# Substitutions in a nanobody directed at a Streptomyces monooxygenase

The target is an antibiotic biosynthesis monooxygenase from Streptomyces.

Target sequence: MKVRDGCAEAFERTWRDAAAMTSDYPGALAQTMLRSPDDPLRYTITADWDSRENLAKYQLSEDRKALSATLDQLRESATKSLLDVVAHIGSSTASTTKGTVGT

Starting nanobody, numbered sequentially along the chain: EVQLVESGGGTVQPGGSLRLSCEVSGTSGSILSVGWDRQAPGKQRELVATIIGGSATEYADSVKGRFAISRDKDKNTVYLEMNNLKPEDTAVYYCDVRALSGGRRGASHSWGQGTQVTVSS

Predicted complex (target, then binder):
Amino acid sequence: MKVRDGCAEAFERTWRDAAAMTSDYPGALAQTMLRSPDDPLRYTITADWDSRENLAKYQLSEDRKALSATLDQLRESATKSLLDVVAHIGSSTASTTKGTVGT
Amino acid sequence: EVQLVESGGGTVQPGGSLRLSCEVSGTSGSILSVGWDRQAPGKQRELVATIIGGSATEYADSVKGRFAISRDKDKNTVYLEMNNLKPEDTAVYYCDVRALSGGRRGASHSWGQGTQVTVSS
């Protein structure tokens, strides 16, 4: 995602408020906001979901619509992709299915 | 359920001022954006001013420098200060809110009933 100049604070606040609520949706596992070290207006958001079905239910929700419409006022562009988790190396032994969040 | 109560409309002469108020209640989650639209007779509804993410503001080009939007955090009230009013500002003004619902049924985008602003000589 490319955020409009001067909108980074509002963009991060909007996302934080929405992410706190999204974490209560069935199947939401984790959410991460990343910023490019080379471009302070370029953000990547990832979201981990337990299934494509639960992700799809959230994607059709009014909360997702409100979030997308609001972020569109603060950003120049966004792209989205759906990815399956092929491998996760860490302290966890649980399998996860990752949903797609636009960049 | 989100409820919006607009007030402050009326009739003024060109060059006059008005302050619109919108009291927002009944939200289940965070307010993502809040502002004002207007619709003049025979015209499409248009954005006038909005506060996004609690800090970013946008104005229609036609009102920049004359209108100012603000929000009272304590009262959950949104204001539109309208100065140097012109006949072309005559319209019904609607409070416009987007809010999170936490998965509840209902629209995420809500408008009030509107308040009439008339600018006439």
């Amino acid at each position: 995602m490319k955020v409009r100049d001067g909108c980074a604070e509002a963009f991060e606040r909007t996302w934080r408020d929405a992410a706190a609520m999204t974490s209560d949706y069935p199947g939401a596992l984790a959410q991460t906001m990343l910023r490019s070290p080379d471009d302070p207006l370029r953000y990547t958001i990832t979201a981990d979901w337990d299934s494509r079905e639960n992700l799809a239910k959230y994607q059709l929700s009014e909360d997702r619509k409100a979030l997308s419409a609001t972020l569109d006022q603060l950003r120049e562009s966004a792209t989205k992709s759906l990815l399956d988790v092929v491998a996760h190396i860490g302290s966890s032994t649980a399998s996860t299915t990752k949903g797609t969040v636009g960049t | 359920e989100v409820q919006l109560v607009e007030s402050g409309g009326g009739t003024v002469q060109p060059g006059g001022s008005l302050r619109l108020s919108c009291e927002v209640s009944g939200t289940s989650g965070s307010i993502l954006s809040v502002g004002w639209d207007r619709q003049a007779p025979g015209k499409q509804r248009e954005l006038v001013a909005t506060i996004i993410g609690g800090s970013a503001t946008e104005y229609a080009d036609s009102v920049k420098g004359r209108f100012a939007i603000s929000r009272d955090k304590d009262k959950n009230t949104v204001y539109l200060e309208m100065n140097n009013l012109k006949p072309e500002d005559t319209a019904v003004y609607y409070c416009d809110v987007r809010a999170l619902s936490g998965g509840r049924r209902g629209a995420s985008h809500s408008w009030g009933q509107g308040t009439q602003v008339t600018v006439s000589s």

All structures described here, and all gains, losses and neutral effects, are computational estimates rather than measurements.

## 1. S55V

It seems that S55V, placed in the starting sequence, is inconsequential for predicted binding. Binder Ser55, in CDR2, only grazes target Ala10, whereas valine lies against Glu9, Ala10 and Arg13 of that target helix. The added contact brings no clear benefit, and the starting design remains the parent sequence.

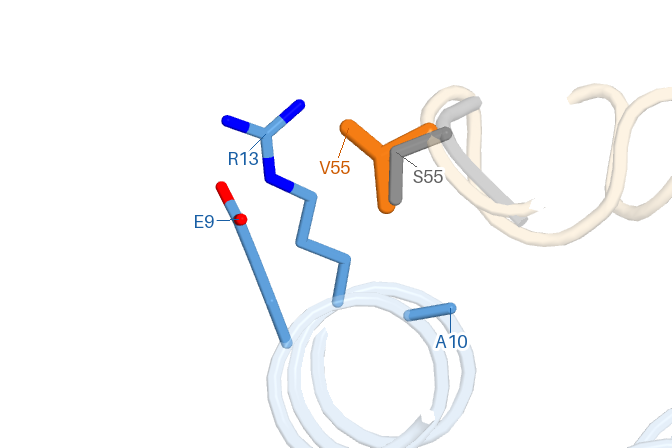
S55V beside target Glu9, Ala10 and Arg13, with the old side chain in gray, the new one in orange and target residues in blue. Throughout, dashed lines are the polar contacts of just the one model drawn; the description keeps to bonds found in a majority of the models.

## 2. G53S and G102R

The G53S/G102R mutant is predicted to bind far less strongly than the parent sequence. In the parent, Gly53 of CDR2 lightly touches target Ala10, Arg13 and Thr14, and Gly102 of CDR3 forms a backbone hydrogen bond with target Asp63. The mutant cannot be placed reliably on the target. Crowding or lost backbone freedom is plausible, but the two effects are not separated.

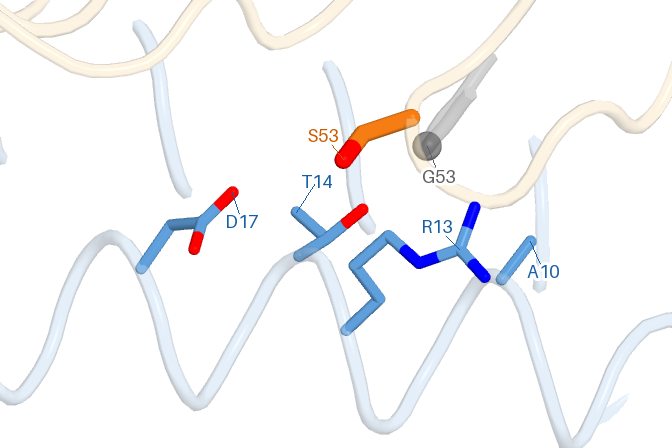
G53S overlaid on the parent pose, near target Ala10, Arg13, Thr14 and Asp17.

## 3. A56N and S108R

Consider A56N with S108R, a pair that greatly worsens modelled binding. Binder Ala56 (CDR2) just reaches target Cys7, Ala10 and Leu74, while binder Ser108 (CDR3) hydrogen-bonds to target Glu62 and rests against it and Ala66. No dependable complex emerges for the mutant. Asparagine may be too polar for the first site, or arginine too large for the second despite the nearby negative charge.

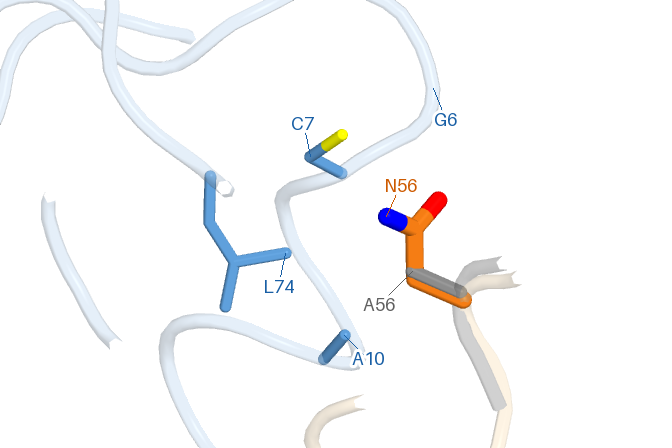
A56N among target Gly6, Cys7, Ala10 and Leu74.

## 4. A56F and G106E

With A56F and G106E, computed target engagement is improved relative to the parent sequence. Where alanine makes only marginal contact, binder Phe56 packs against target Arg4, Cys7 and Leu74. Position 106, in CDR3, merely brushes target Glu62 as either glycine or glutamate. Burial of the aromatic ring is therefore the likelier explanation, although neither substitution is tested alone. Both are carried into the new parent sequence.

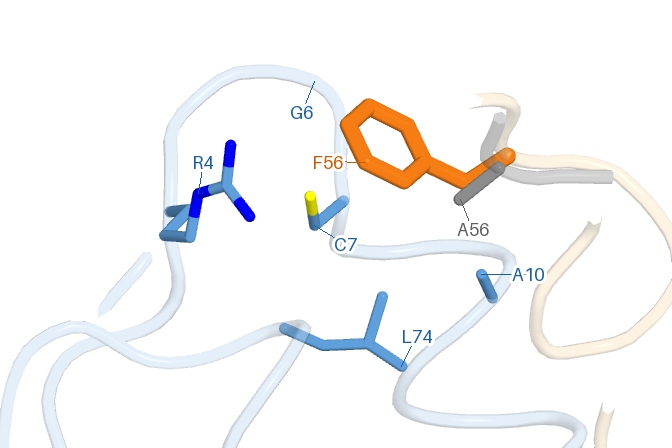
A56F with target Arg4, Gly6, Cys7, Ala10 and Leu74.

## 5. L100P

L100P is expected to weaken binding. Binder Leu100, in CDR3, spans target Asp17, Ala18, Met21 and Asp63, of which proline retains only Met21. The effects spread: binder Phe56 loses target Arg4, and binder Ser108 loses its backbone hydrogen bond with target Glu62.

New contacts do not compensate, although binder Leu32 trades target Ala66 for Ala18 and Leu67, and binder Gly103 gains a backbone bond with target Tyr25. Proline probably lacks leucine's reach and constrains the loop. Leu100 is kept.

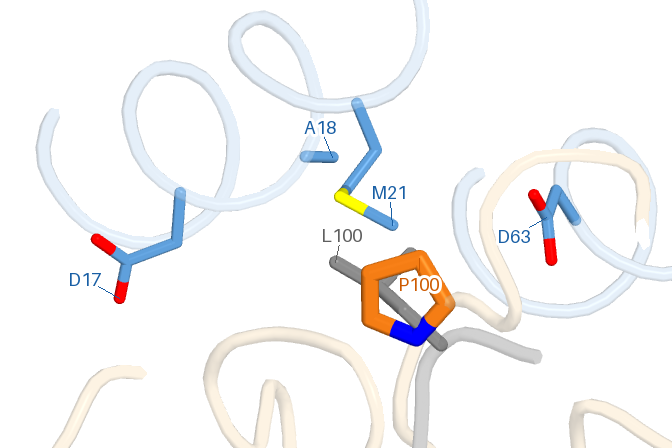
L100P facing target Asp17, Ala18, Met21 and Asp63.

## 6. G53K and A107N

The predicted interaction between the target and the G53K/A107N mutant suffers severely, leaving no credible pose. In the current parent, Gly53 makes a backbone hydrogen bond with target Arg13, while Ala107 of CDR3 scarcely meets target Glu62. Serine and lysine at position 53 both accompany large losses, which suggests little room beside the target helix, though each comes with a second substitution.

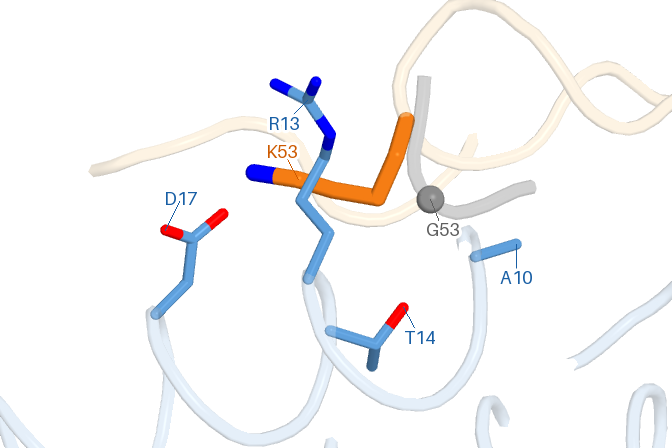
G53K superimposed on the parent pose, with target Ala10, Arg13, Thr14 and Asp17.

## 7. R98L and G103R

It seems that R98L and G103R, placed together in the parent sequence, are highly unfavorable to modelled binding. Both lie in CDR3, where Arg98 runs along target Ala66 and Ala69 and hydrogen-bonds to target Gln73, and Gly103 makes a backbone bond with target Asp63. The mutant's placement is uncertain. Leucine cannot supply the side-chain hydrogen bond, and replacing glycine may distort the loop, so either could be responsible.

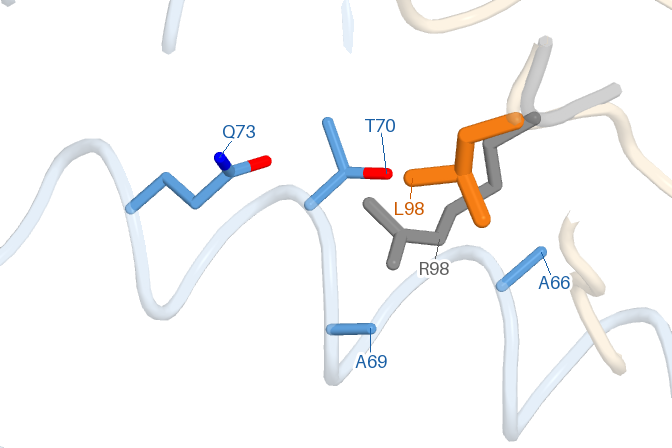
R98L laid onto the parent pose, beside target Ala66, Ala69, Thr70 and Gln73.

## 8. I52F and S108K

The I52F/S108K mutant is computed to bind much less strongly than the parent sequence, and its orientation on the target is unresolved. Binder Ile52 (CDR2) ordinarily sits against target Gln73 and Leu74, where a rigid ring may fit poorly. Lysine, like arginine earlier, puts a long cationic chain where binder Ser108 meets target Glu62 and Ala66. Excess bulk at either site could explain the loss.

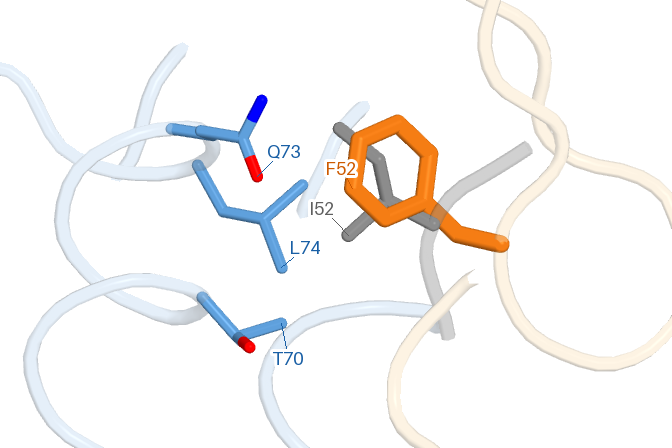
I52F overlaid on the parent pose, near target Thr70, Gln73 and Leu74.

## 9. S33T, S55V and R105E

Consider S33T, S55V and R105E, which together improve predicted binding. In CDR1, Ser33 has no persistent contact, but threonine, with its extra methyl group, reaches target Thr70. Binder Val55 again covers target Glu9, Ala10 and Arg13. In CDR3, Arg105 grazes target Glu62, whereas glutamate makes no lasting contact.

Elsewhere, binder Phe56 gains target Gly6, binder Arg98 adds a hydrogen bond to target Thr70, and binder Ser108 loses its packing against target Glu62. Closer packing may underlie the gain, but no single substitution can be credited, and S55V alone is neutral in the starting design. All three enter the parent sequence.

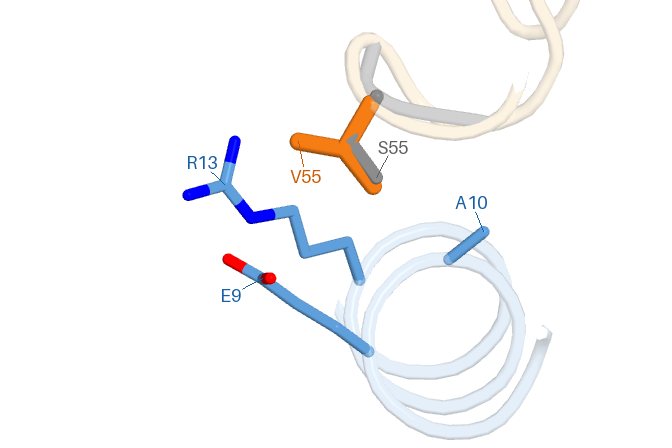
S55V alongside target Glu9, Ala10 and Arg13.

## 10. S101T

With S101T, modelled target engagement is improved relative to the parent sequence. Serine and threonine at this CDR3 position both make backbone and side-chain hydrogen bonds with target Asp63. Binder Ser108 meanwhile shifts its packing from target Ala66 to Glu62. These contacts do not explain the gain, though the branched threonine may steady the loop while preserving the hydroxyl group. S101T is carried forward.

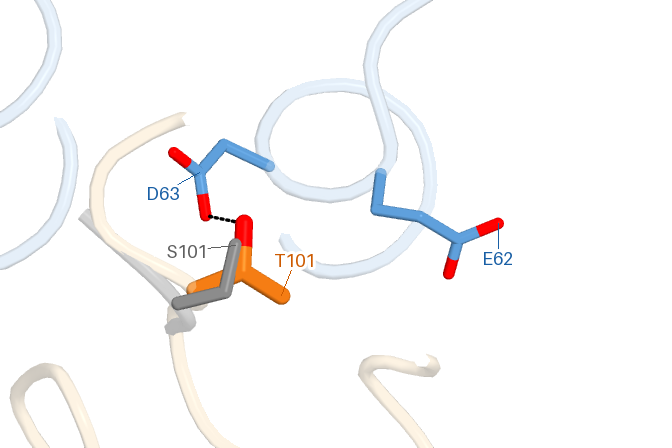
S101T next to target Glu62 and Asp63.

## 11. I52Y

I52Y is expected to weaken binding. Tyrosine contacts target Gln73 and Leu74 as isoleucine does, but binder Arg98 loses its hydrogen bonds to target Thr70 and Gln73. The larger ring appears to disturb this neighboring polar network, a reading consistent with the earlier mutant containing I52F. Ile52 stays.

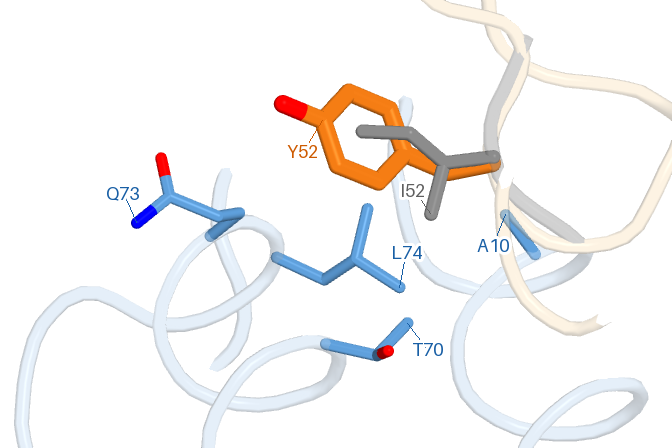
I52Y with target Ala10, Thr70, Gln73 and Leu74.

## 12. E106Y

The computed interaction between the target and the E106Y mutant is essentially unaffected. Both side chains only skim target Glu62. Tolerance of such different chemistry suggests that binder position 106 is peripheral, and it fits the idea that Phe56 matters more in mutant 4. The parent sequence keeps Glu106.

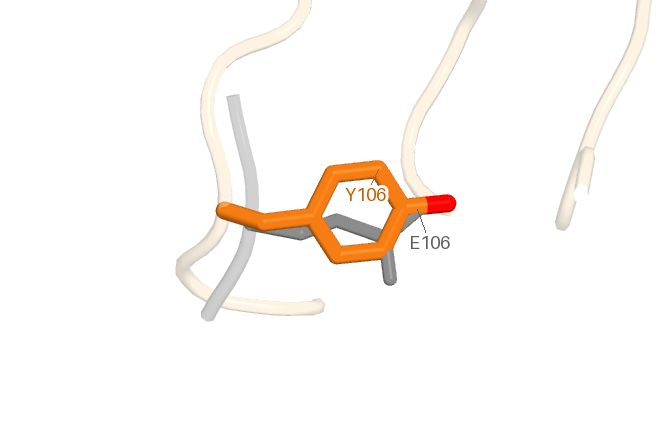
E106Y, with no target residue near enough to be drawn.

## 13. T101S and G102R

It seems that T101S and G102R, introduced into the parent sequence, are unfavorable to predicted binding. Both positions keep their hydrogen bonds with target Asp63, while binder Arg102 adds contact with target Met21 and binder Ser108 regains target Ala66. The contacts thus offer no clear cause. Reversing the beneficial S101T may be enough, so the cost of arginine itself is uncertain. Neither substitution is retained.

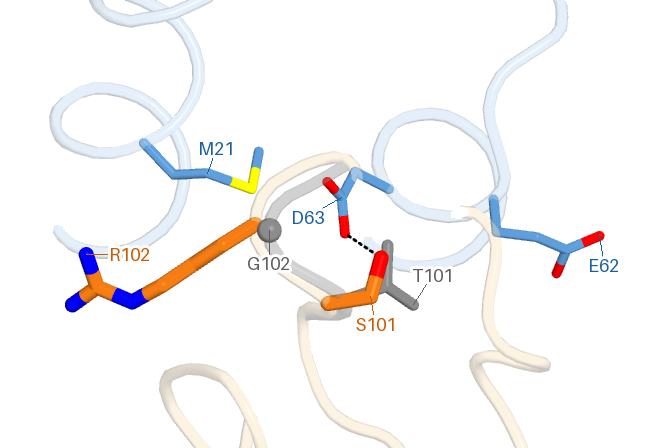
T101S and G102R near target Met21, Glu62 and Asp63.

## 14. S108A

The S108A mutant is predicted to bind about as strongly as the parent sequence. Alanine gives up the side-chain hydrogen bond to target Glu62 but preserves the backbone bond and packing there. The hydroxyl thus seems dispensable, and small size may matter more, given the mutants carrying arginine or lysine here. The parent sequence retains Ser108.

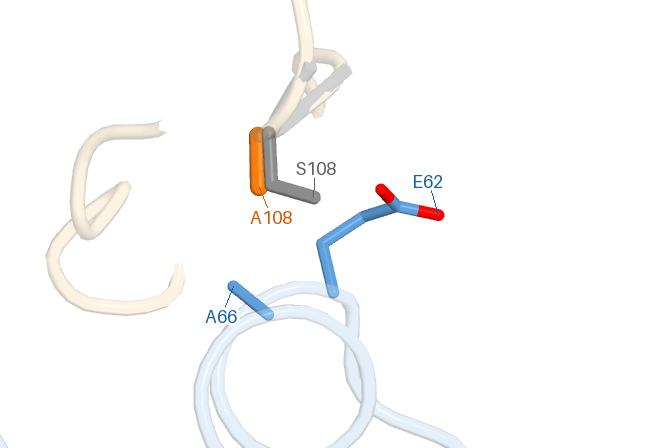
S108A beside target Glu62 and Ala66.

## 15. I52F, V55H and F56D

Consider I52F, V55H and F56D, which jointly worsen computed binding by a wide margin and yield no trustworthy pose. The three original CDR2 side chains form a hydrophobic surface against target Arg4, Gly6, Cys7, Glu9, Ala10, Arg13, Gln73 and Leu74. Aspartate replaces a broad ring with a short charged group, and the other substitutions add bulk. Disrupted packing is likely, although the individual contributions are unknown.

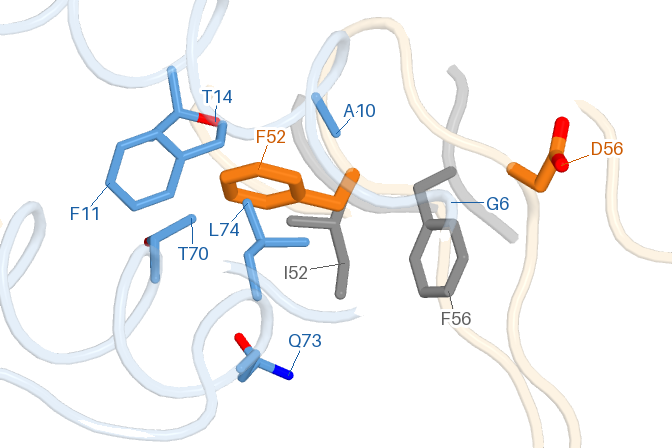
F56D and I52F superimposed on the parent pose, with target Gly6, Ala10, Phe11, Thr14, Thr70, Gln73 and Leu74.

## 16. S30K, E106H and S108N

With S30K, E106H and S108N, predicted target engagement is sharply reduced relative to the parent sequence, and no reliable complex is obtained. Binder Ser30 (CDR1) rests on target Asp17, where lysine might be crowded despite its complementary charge. Asparagine likewise enlarges binder position 108, beside target Glu62. Because position 106 accepts varied residues, the other two substitutions are the likelier causes.

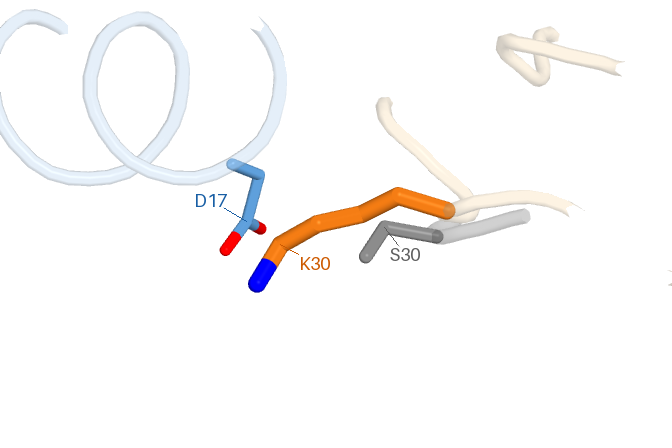
S30K laid onto the parent pose, beside target Asp17.

## 17. R98F

R98F is expected to weaken binding greatly. Binder Arg98 lies across target Ala66 and Ala69 and hydrogen-bonds to target Thr70 and Gln73, whereas the mutant has no well-defined pose. Phenylalanine offers nonpolar surface but lacks arginine's flexibility and hydrogen-bond donors. This single substitution isolates the position and, together with the mutant containing R98L, suggests that hydrophobic contact alone is insufficient here.

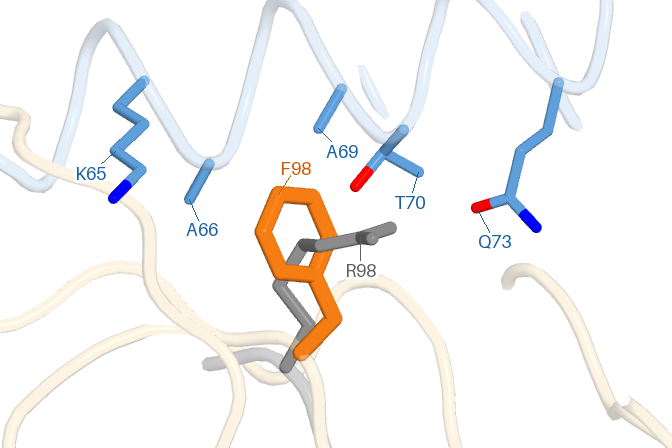
R98F overlaid on the parent pose, with target Lys65, Ala66, Ala69, Thr70 and Gln73.

## Final design and target preferences

The best design is mutant 10, which carries S33T, S55V, A56F, S101T, R105E and G106E. Its predicted binding is far better than that of the starting design, and its interface is modelled with confidence.

Final sequence: EVQLVESGGGTVQPGGSLRLSCEVSGTSGSILTVGWDRQAPGKQRELVATIIGGVFTEYADSVKGRFAISRDKDKNTVYLEMNNLKPEDTAVYYCDVRALTGGREEASHSWGQGTQVTVSS

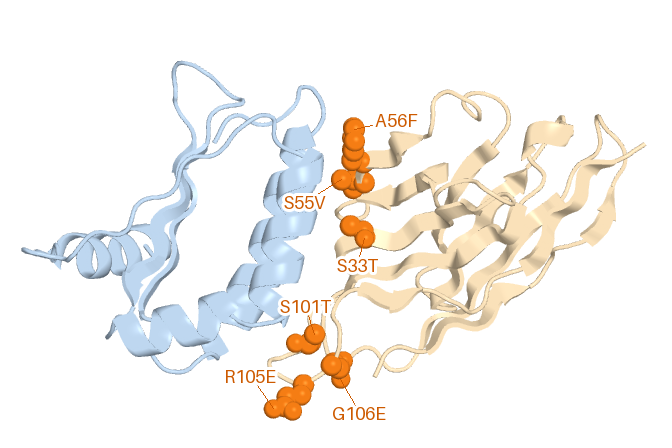
The whole final complex, with the target in pale blue, the binder in pale orange and side chains that differ from the start as orange spheres.

The predictions favor a hydrophobic CDR2 face: aliphatic Ile52 against target Gln73 and Leu74, compact Val55 over target Ala10, and aromatic Phe56 against target Arg4, Gly6, Cys7 and Leu74. Binder Glu58 adds a salt bridge to target Arg4. In CDR1, Ser30 meets target Asp17, and Leu32 and Thr33 meet target Thr70. Binder Leu32 and Glu58 are never varied, so their roles rest on contacts alone.

In CDR3, the predictions favor Arg98 for hydrogen bonds to target Thr70 and Gln73, and Leu100 for its nonpolar reach toward target Ala18 and Met21. Binder Thr101, Gly102 and Gly103 hold target Asp63 through hydrogen bonds, and a small serine or alanine at binder position 108 suits target Glu62. Position 106 appears permissive.

The clearest things to avoid in the binder are phenylalanine at 98, proline at 100 and tyrosine at 52. With less certainty, since the evidence comes from combined substitutions, the predictions also disfavor replacing Gly53, Gly102 or Gly103, placing asparagine or aspartate at 56, and enlarging position 30 or 108. No mutant that adds a positive charge near the target's acidic residues improves predicted binding, which suggests that fit matters more there than charge.